Researcher: The target is a DUF1488 domain-containing protein from Rhizobiaceae: MPAIGAIWRAEIDAVEFHVDSGYRFVVHRNVFRTLRGSPAAGDICVAFAEAHGEAFLAAAQARIASDGSETTRAFHLNSRQVRRAMTGTSNRTAILREPGPR

The starting antibody Fv is: VH: QVQLVQSGAEVKKPGASVKVSCKAFGYISTRSEIHWVRQAPGQGLEWVGWIRISNGKTNYAQKFQGRVTMTRDTSISTAYMELSRLRSDDTAVYYCARLYYFTPGLDIWGQGTMVTVSS VL: DIQMTQSPSSVSASVGDRVTIACRASESVDFYVNWYQQRPGKAPQLLIYAASSLQSGVPSRFSGSGSGTDFTLTINSLQPEDFATYYCQQDDTFRYTFGGGTKLEIK

Structure prediction before any mutation:
């Protein structure tokens, strides 16, 4: 996965990243605590977002498909949206190999 | 280190068109937009629109729909704004400015191009 | 489209004063407000982005605050070079909107 260009926004206690269509997404520190199961400093939150860039981009794309418009540029992601994308990404390989009962 | 240099002043008659250029010196990421902002004499800033460098997609302020066209030529690092059917209230300084997605705000501005529309 | 209403339209102040400039959005823009300084005859310059983040090279006497609809720019201990026009601007939407400007004049 190409880097998503995640940056820490200390003033809002969040990671911000952008997609190529010019939308920006904000992921607050508490989302990373939930996803990681432990607290994280801002640099750790950025590193986590970059390590799971495929899932974060997929979550962003899904949010644009459901709520996107040509007016609103900025969105927030929650832990459920990201976790769903993580689970969907993991299942993609199983589907390609005729997925089992689970 | 990035610098935007605009074309020179223009004097036009009502009904004409004007095309202003904005040449970038230094690297402009494809994760960038060039915005156009105008300022009539003694007045505030007015956003005209933007063009996305990567694919040429545009977005215009409602009042300029149908009169403005923004283009870019990536081979010479130049963006253009063309405004048609000019009228006297289009007299303004026209600025180009860069938005880089990772650093919000219009952080680099051209020097401005005075466009005067007079009969 | 989101309207940005800036007040006051002008303010007179002395070197050393503290000045506060207000900006109100017609609907929530979260924290997506930028502030620009424009000196006479010059292009605008970015001062503050994302409501409160100072652009590189901007003196610490400038500060911004706010979220939602109400935002402020504060200049602590005015300096002679601070006499200029200041603009707020929202970038929560793809169609940017500027406030009407606040001219800061020497008393």
């Amino acid at each position: 996965m190409p880097a998503i260009g995640a940056i820490w926004r200390a003033e809002i206690d969040a990671v911000e990243f952008h997609v190529d269509s010019g939308y920006r997404f904000v992921v607050h520190r508490n989302v990373f605590r939930t996803l990681r199961g432990s607290p994280a400093a801002g640099d750790i939150c950025v590193a986590f977002a970059e390590a799971h860039g495929e899932a974060f981009l997929a979550a962003a794309q899904a949010r644009i498909a459901s709520d996107g418009s040509e007016t609103t540029r900025a969105f927030h992601l929650n832990s459920r949206q990201v976790r769903r994308a993580m689970t969907g990404t993991s299942n993609r390989t199983a589907i390609l190999r005729e997925p089992g009962p689970r | 280190q990035v610098q935007l240099v605009q074309s020179g002043a223009e004097v036009k008659k009502p009904g004409a068109s004007v095309k202003v250029s904005c040449k970038a010196f230094g690297y402009i990421s494809t994760r960038s937009e060039i915005h156009w902002v105008r300022q009539a004499p003694g007045q505030g800033l007015e956003w005209v629109g933007w063009i996305r460098i990567s694919n040429g997609k545009t977005n215009y302020a409602q009042k300029f729909q149908g009169r403005v066209t923004m283009t870019r030529d990536t081979s010479i690092s130049t963006a253009y704004m063309e405004l048609s059917r000019l009228r006297s209230d289009d007299t303004a300084v026209y600025y180009c400015a860069r938005l880089y997605y990772f650093t919000p705000g219009l952080d680099i501005w051209g020097q401005g191009t005075m466009v005067t529309v007079s009969s | 489209d989101i309207q940005m209403t800036q007040s006051p339209s002008s303010v007179s102040a002395s070197v050393g004063d503290r000045v506060t400039i207000a900006c109100r959005a017609s609907e929530s823009v979260d924290f997506y407000v930028n502030w620009y300084q424009q000196r006479p005859g010059k292009a605008p310059q970015l001062l503050i982005y994302a409501a409160s983040s100072l652009q590189s090279g901007v003196p610490s006497r400038f500060s911004g605050s706010g979220s939602g609809t109400d935002f402020t720019l504060t200049i602590n201990s005015l300096q002679p070079e601070d006499f200029a026009t200041y603009y707020c601007q929202q970038d929560d939407t793809f169609r940017y909107t500027f406030g009407g400007g606040t001219k800061l004049e020497i008393k």

Modeller: All structures and outcomes here are computed predictions, with no binding measured.

Researcher: Assume VL D91S is introduced, numbering sequentially along each chain. Is binding predicted to drop?

Modeller: Yes, it is predicted to drop sharply. VL D91, in CDR-L3, forms a salt bridge with target R24, rests against it and hydrogen-bonds to it through its own backbone. With serine, the antibody has no reliable placement on the target, which suggests that the negative charge helps anchor it.

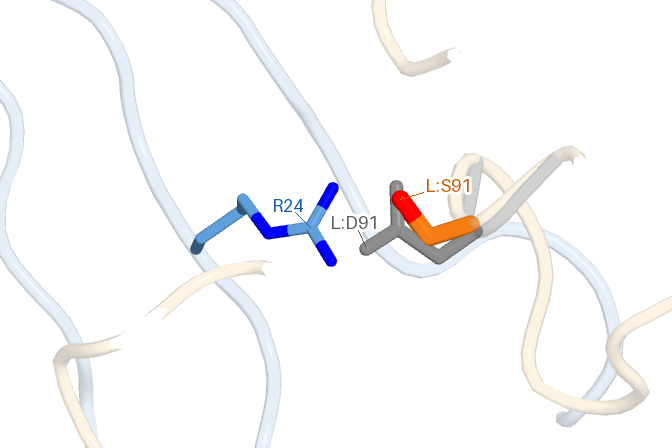
VL D91S is overlaid on the parent pose by target R24, with the old side chain gray, the new one orange and the target blue. The close-ups each come from a single predicted structure, whose polar contacts are dashed; the text counts only contacts that most of the models share.

Researcher: Where does VH R31I stand relative to the parent sequence?

Modeller: Far behind in predicted binding. VH R31, in CDR-H1, makes a salt bridge with target D20. Isoleucine is shorter and nonpolar, so it cannot pair with that carboxylate. This is the likely cause, though the variant's position is too uncertain to describe new contacts.

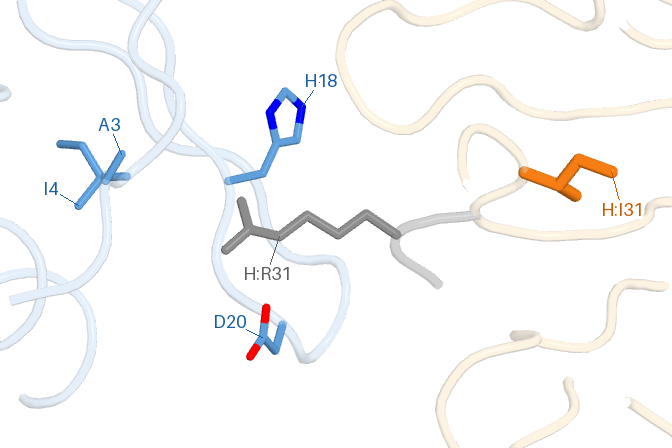
VH R31I is overlaid on the parent pose near target A3, I4, H18 and D20.

Researcher: What consequence does VL D91W have for binding?

Modeller: Predicted binding becomes weaker. Tryptophan can stack against arginine, but no convincing arrangement emerges to replace the aspartate's salt bridge with target R24. Since both a small and a large neutral residue fall short, the missing charge seems a better explanation than size.

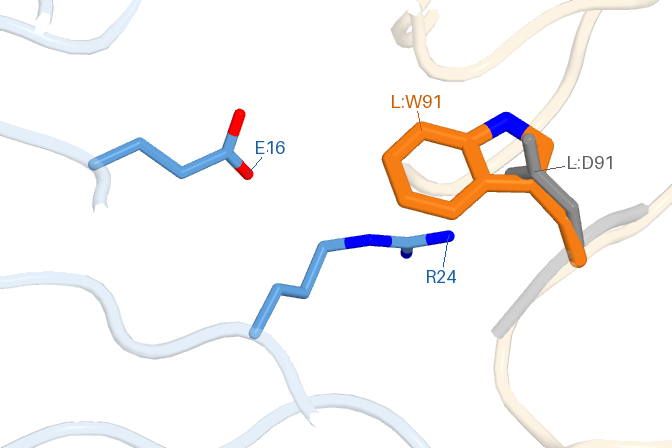
VL D91W is overlaid on the parent pose beside target E16 and R24.

Researcher: Does the VL T93S variant still hold onto the target as well as before?

Modeller: Yes, about as well in the prediction. This CDR-L3 threonine leans on target T71, whereas serine, a methyl group smaller, hydrogen-bonds to the T71 backbone. VH N59 also gains a hydrogen bond to the backbone of target E70. Meanwhile, hydrogen bonds disappear between VL D30 and target H76, VL S53 and target E11, and the backbones of VL D92 and target R73. The gains and losses may cancel, and the edit is not carried forward.

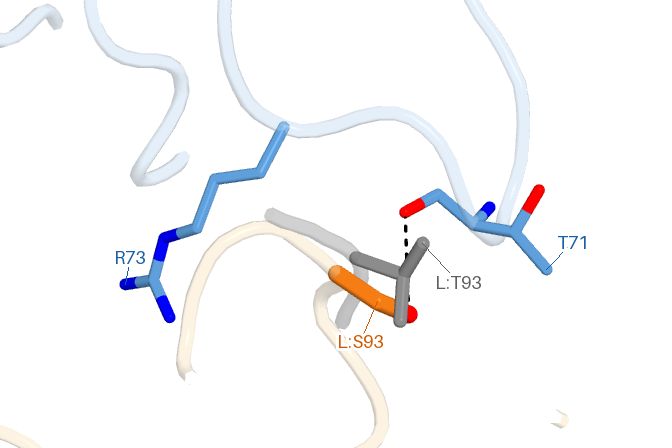
VL T93S is shown with target T71 and R73.

Researcher: Suppose VH Y101P is introduced. Is binding expected to fall?

Modeller: Yes, it is expected to fall a long way. VH Y101, in CDR-H3, lies against target H18 and G22, and its backbone hydrogen-bonds to H18. The proline variant has no dependable bound structure. Proline removes the aromatic ring, lacks a backbone NH and restricts the loop's shape, and this trial cannot separate those effects.

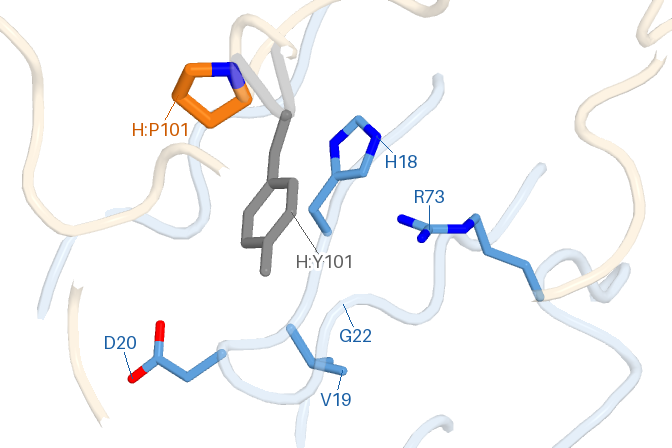
VH Y101P is overlaid on the parent pose near target H18, V19, D20, G22 and R73.

Researcher: How does VL D92N compare with the parent sequence?

Modeller: It comes out ahead in predicted binding, so VL D92N joins the parent sequence. At this CDR-L3 position, aspartate and asparagine make the same backbone-to-backbone hydrogen bond with target R73. The edit removes a negative charge while keeping nearly the same shape, but the contacts do not explain the gain.

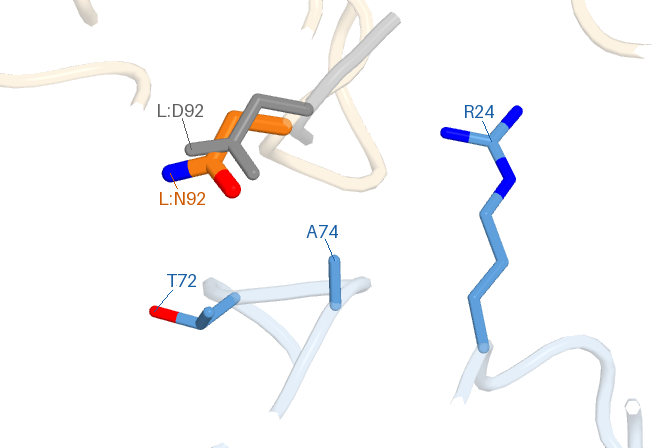
VL D92N is shown among target R24, T72 and A74.

Researcher: What does VL D30I do to binding?

Modeller: Modelled binding weakens. VL D30, in CDR-L1, hydrogen-bonds to target H76. Isoleucine has no polar side-chain group to do that and finds no lasting contact of its own, so the lost hydrogen bond probably accounts for the decline.

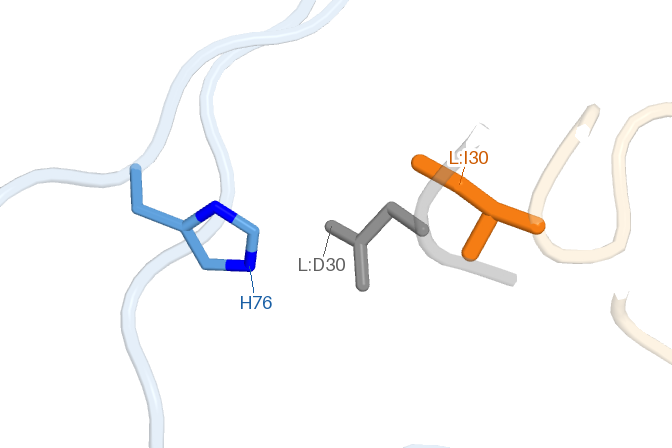
VL D30I appears beside target H76.

Researcher: With VL N92 in place, does the VL T93S variant hold on as well as the parent sequence?

Modeller: Yes, predicted binding is again about level. Packing against target T71 gives way to a hydrogen bond with its backbone, this time without changes elsewhere. Either small hydroxyl-bearing residue seems to suit the position, and threonine stays.

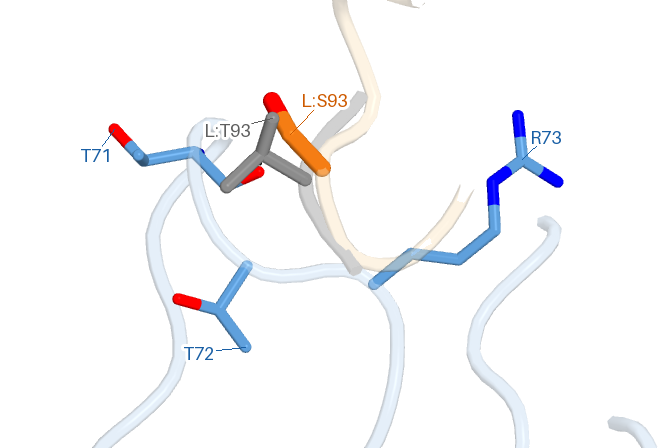
VL T93S is drawn with target T71, T72 and R73.

Researcher: Assume VH R52N is introduced. Is binding predicted to drop?

Modeller: Yes, a drop is predicted. VH R52, in CDR-H2, sits against target S21 and hydrogen-bonds to its backbone. Asparagine keeps no consistent contact with the target. It can donate hydrogen bonds too, but is probably too short to span this gap.

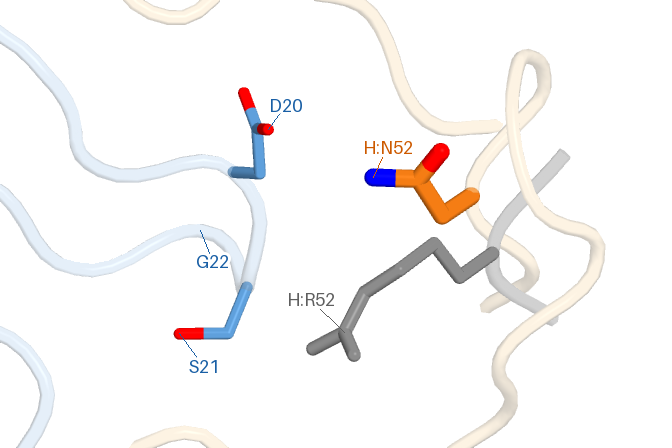
VH R52N is shown near target D20, S21 and G22.

Researcher: Where does VL D91S stand now that the parent sequence carries VL N92?

Modeller: Behind the parent in computed binding. Serine preserves the backbone hydrogen bond to target R24 but loses the salt bridge, and VH Y101 no longer rests on target G22. A decline with the backbone bond intact supports the idea that the carboxylate itself matters.

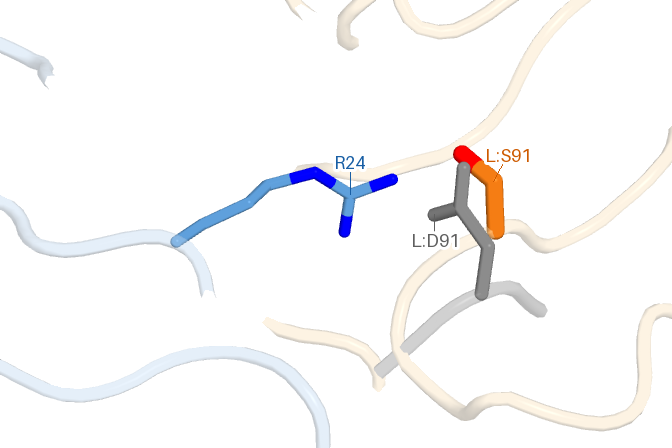
VL D91S appears next to target R24.

Researcher: What effect does VH Y101N have on binding?

Modeller: Predicted binding becomes stronger, and VH Y101N is carried forward with VL D92N. Asparagine gives up the tyrosine's packing against target H18 and G22 but keeps the backbone hydrogen bond to H18. Next door, VH F102 now settles against target D20 and G22 and makes a backbone hydrogen bond to target R24. It leaves target G5, and VH R52 loses its packing against target S21.

The smaller residue may let CDR-H3 seat its phenylalanine better. The tyrosine ring appears dispensable, so proline's trouble more likely lies in the backbone.

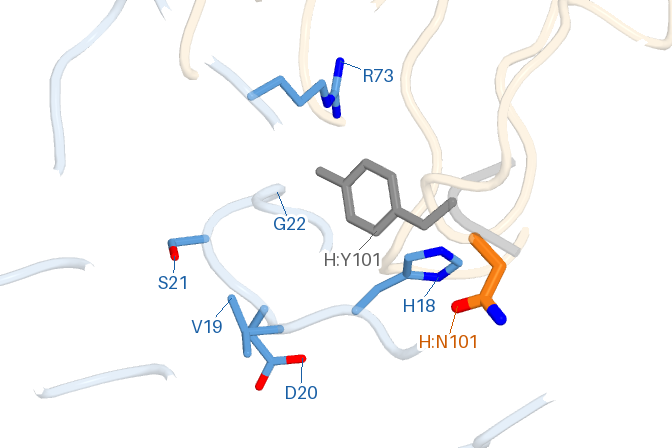
VH Y101N is shown with target H18, V19, D20, S21, G22 and R73.

Researcher: Does the VH R52K variant still hold onto the target as well as before?

Modeller: No, it is predicted to hold on less well. In the parent, VH R52 hydrogen-bonds to the backbone of target S21, despite lying near the positive charge of target R73. Lysine bonds to the backbone of target D20 instead, and VH R31 gains packing against target H18. Charge alone therefore seems insufficient. Taken with the asparagine result, this points to arginine's reach and hydrogen-bonding geometry.

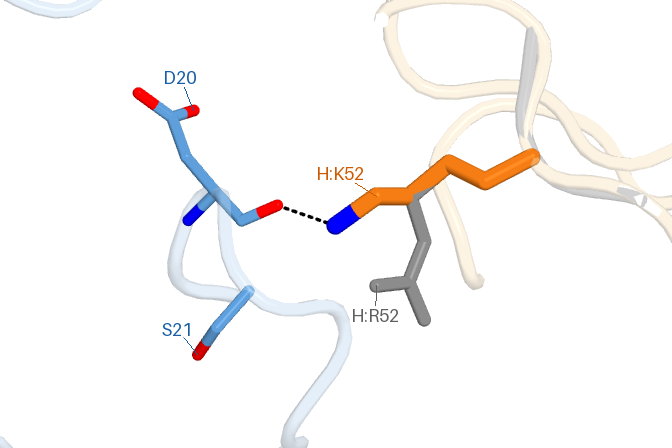
VH R52K is shown by target D20 and S21, with the parent overlaid on the variant's pose.

Researcher: Suppose VL D91N is introduced. Is binding expected to fall?

Modeller: Yes, a steep fall is expected. The aspartate's salt bridge and backbone hydrogen bond to target R24 give way to a complex too uncertain to interpret. Asparagine is nearly the same size but neutral, making this the clearest sign that charge matters here. The same substitution helps at neighbouring VL position 92, where the aspartate has no salt bridge to lose.

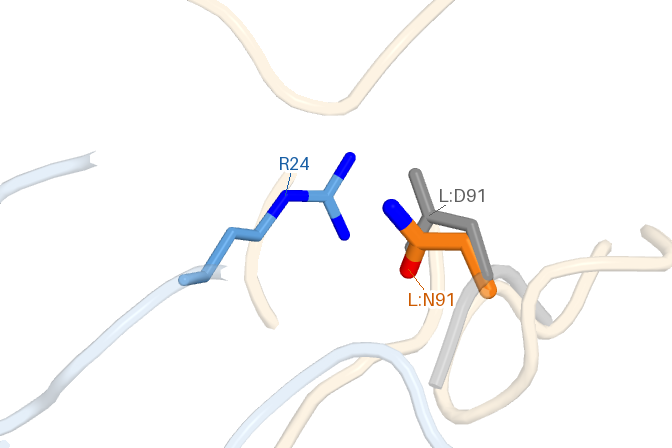
VL D91N is overlaid on the parent pose beside target R24.

Researcher: Where does VH R31Y stand against the parent sequence?

Modeller: Far behind in modelled binding. In this parent, VH R31 forms its salt bridge with target D20, hydrogen-bonds to the backbone of target H18 and touches target V19. Tyrosine only rests against D20, and the backbone hydrogen bond from VH N101 to H18 also disappears. As with isoleucine, a neutral side chain seems a poor substitute for a positive one facing this aspartate.

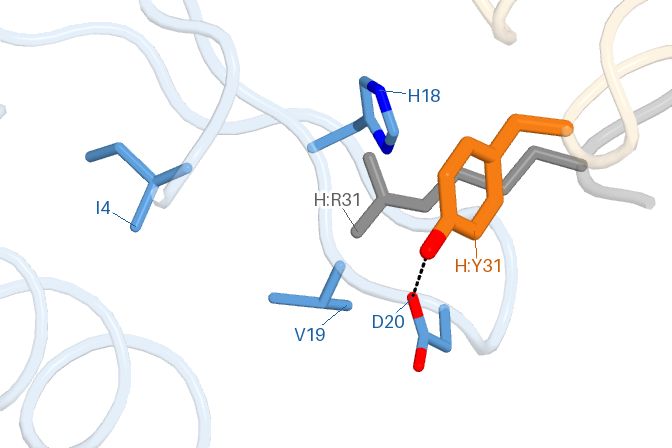
VH R31Y is drawn with target I4, H18, V19 and D20.

Researcher: What consequence does VL D91W have in the current parent sequence?

Modeller: Predicted binding becomes much weaker. The parent has both the salt bridge and the backbone hydrogen bond to target R24, while the tryptophan variant cannot be placed with any certainty. The retained edits apparently do not make up for losing the charge, and the ring's bulk may add to the cost.

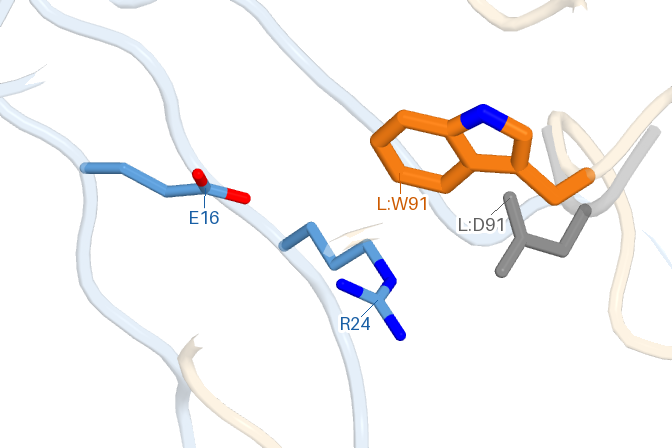
VL D91W is shown with target E16 and R24.

Researcher: Which design is best overall?

Modeller: The one carrying VH Y101N and VL D92N. Its predicted binding is far better than that of the starting design, with moderate confidence in the modelled interface. Its sequence is: VH: QVQLVQSGAEVKKPGASVKVSCKAFGYISTRSEIHWVRQAPGQGLEWVGWIRISNGKTNYAQKFQGRVTMTRDTSISTAYMELSRLRSDDTAVYYCARLYNFTPGLDIWGQGTMVTVSS VL: DIQMTQSPSSVSASVGDRVTIACRASESVDFYVNWYQQRPGKAPQLLIYAASSLQSGVPSRFSGSGSGTDFTLTINSLQPEDFATYYCQQDNTFRYTFGGGTKLEIK

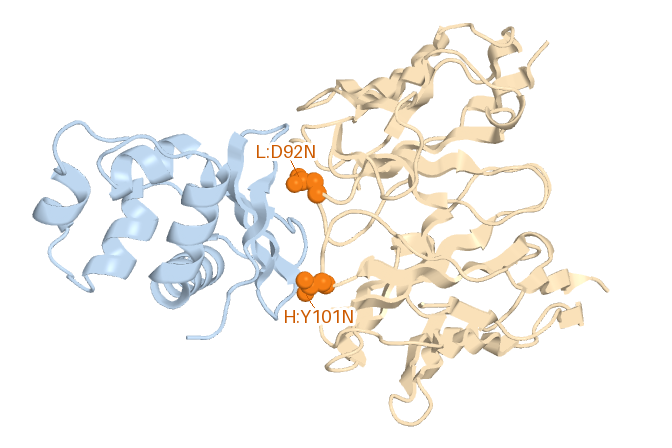
The whole complex shows the target in pale blue and the antibody in pale orange, with VH N101 and VL N92 as orange spheres.

Researcher: What does this target want from a binder?

Modeller: The predictions most strongly favor matched charges: aspartate at VL 91 for target R24, and arginine at VH 31 for target D20. They also favor arginine at VH 52 to reach the backbone of target S21, and a hydrogen-bonding residue like aspartate at VL 30 for target H76. Asparagine is preferred at VH 101 and VL 92, where the antibody's backbone bonds to target H18 and R73 respectively. VL 93 accepts threonine or serine.

Other modelled contacts are untested by edits. VH E33 and K57 pair with target R73 and E70 respectively. Aromatic residues supply much of the packing: VH F102 against target H18, D20 and G22, VL F31 against target I12 and V26, VL Y32 against target R24 and A74, and VL F94 against target G22, Y23 and the loop from E70 to R73.

The predictions argue against neutral replacements at VL 91 or VH 31, shorter side chains at VH 52, a nonpolar residue at VL 30 and proline at VH 101.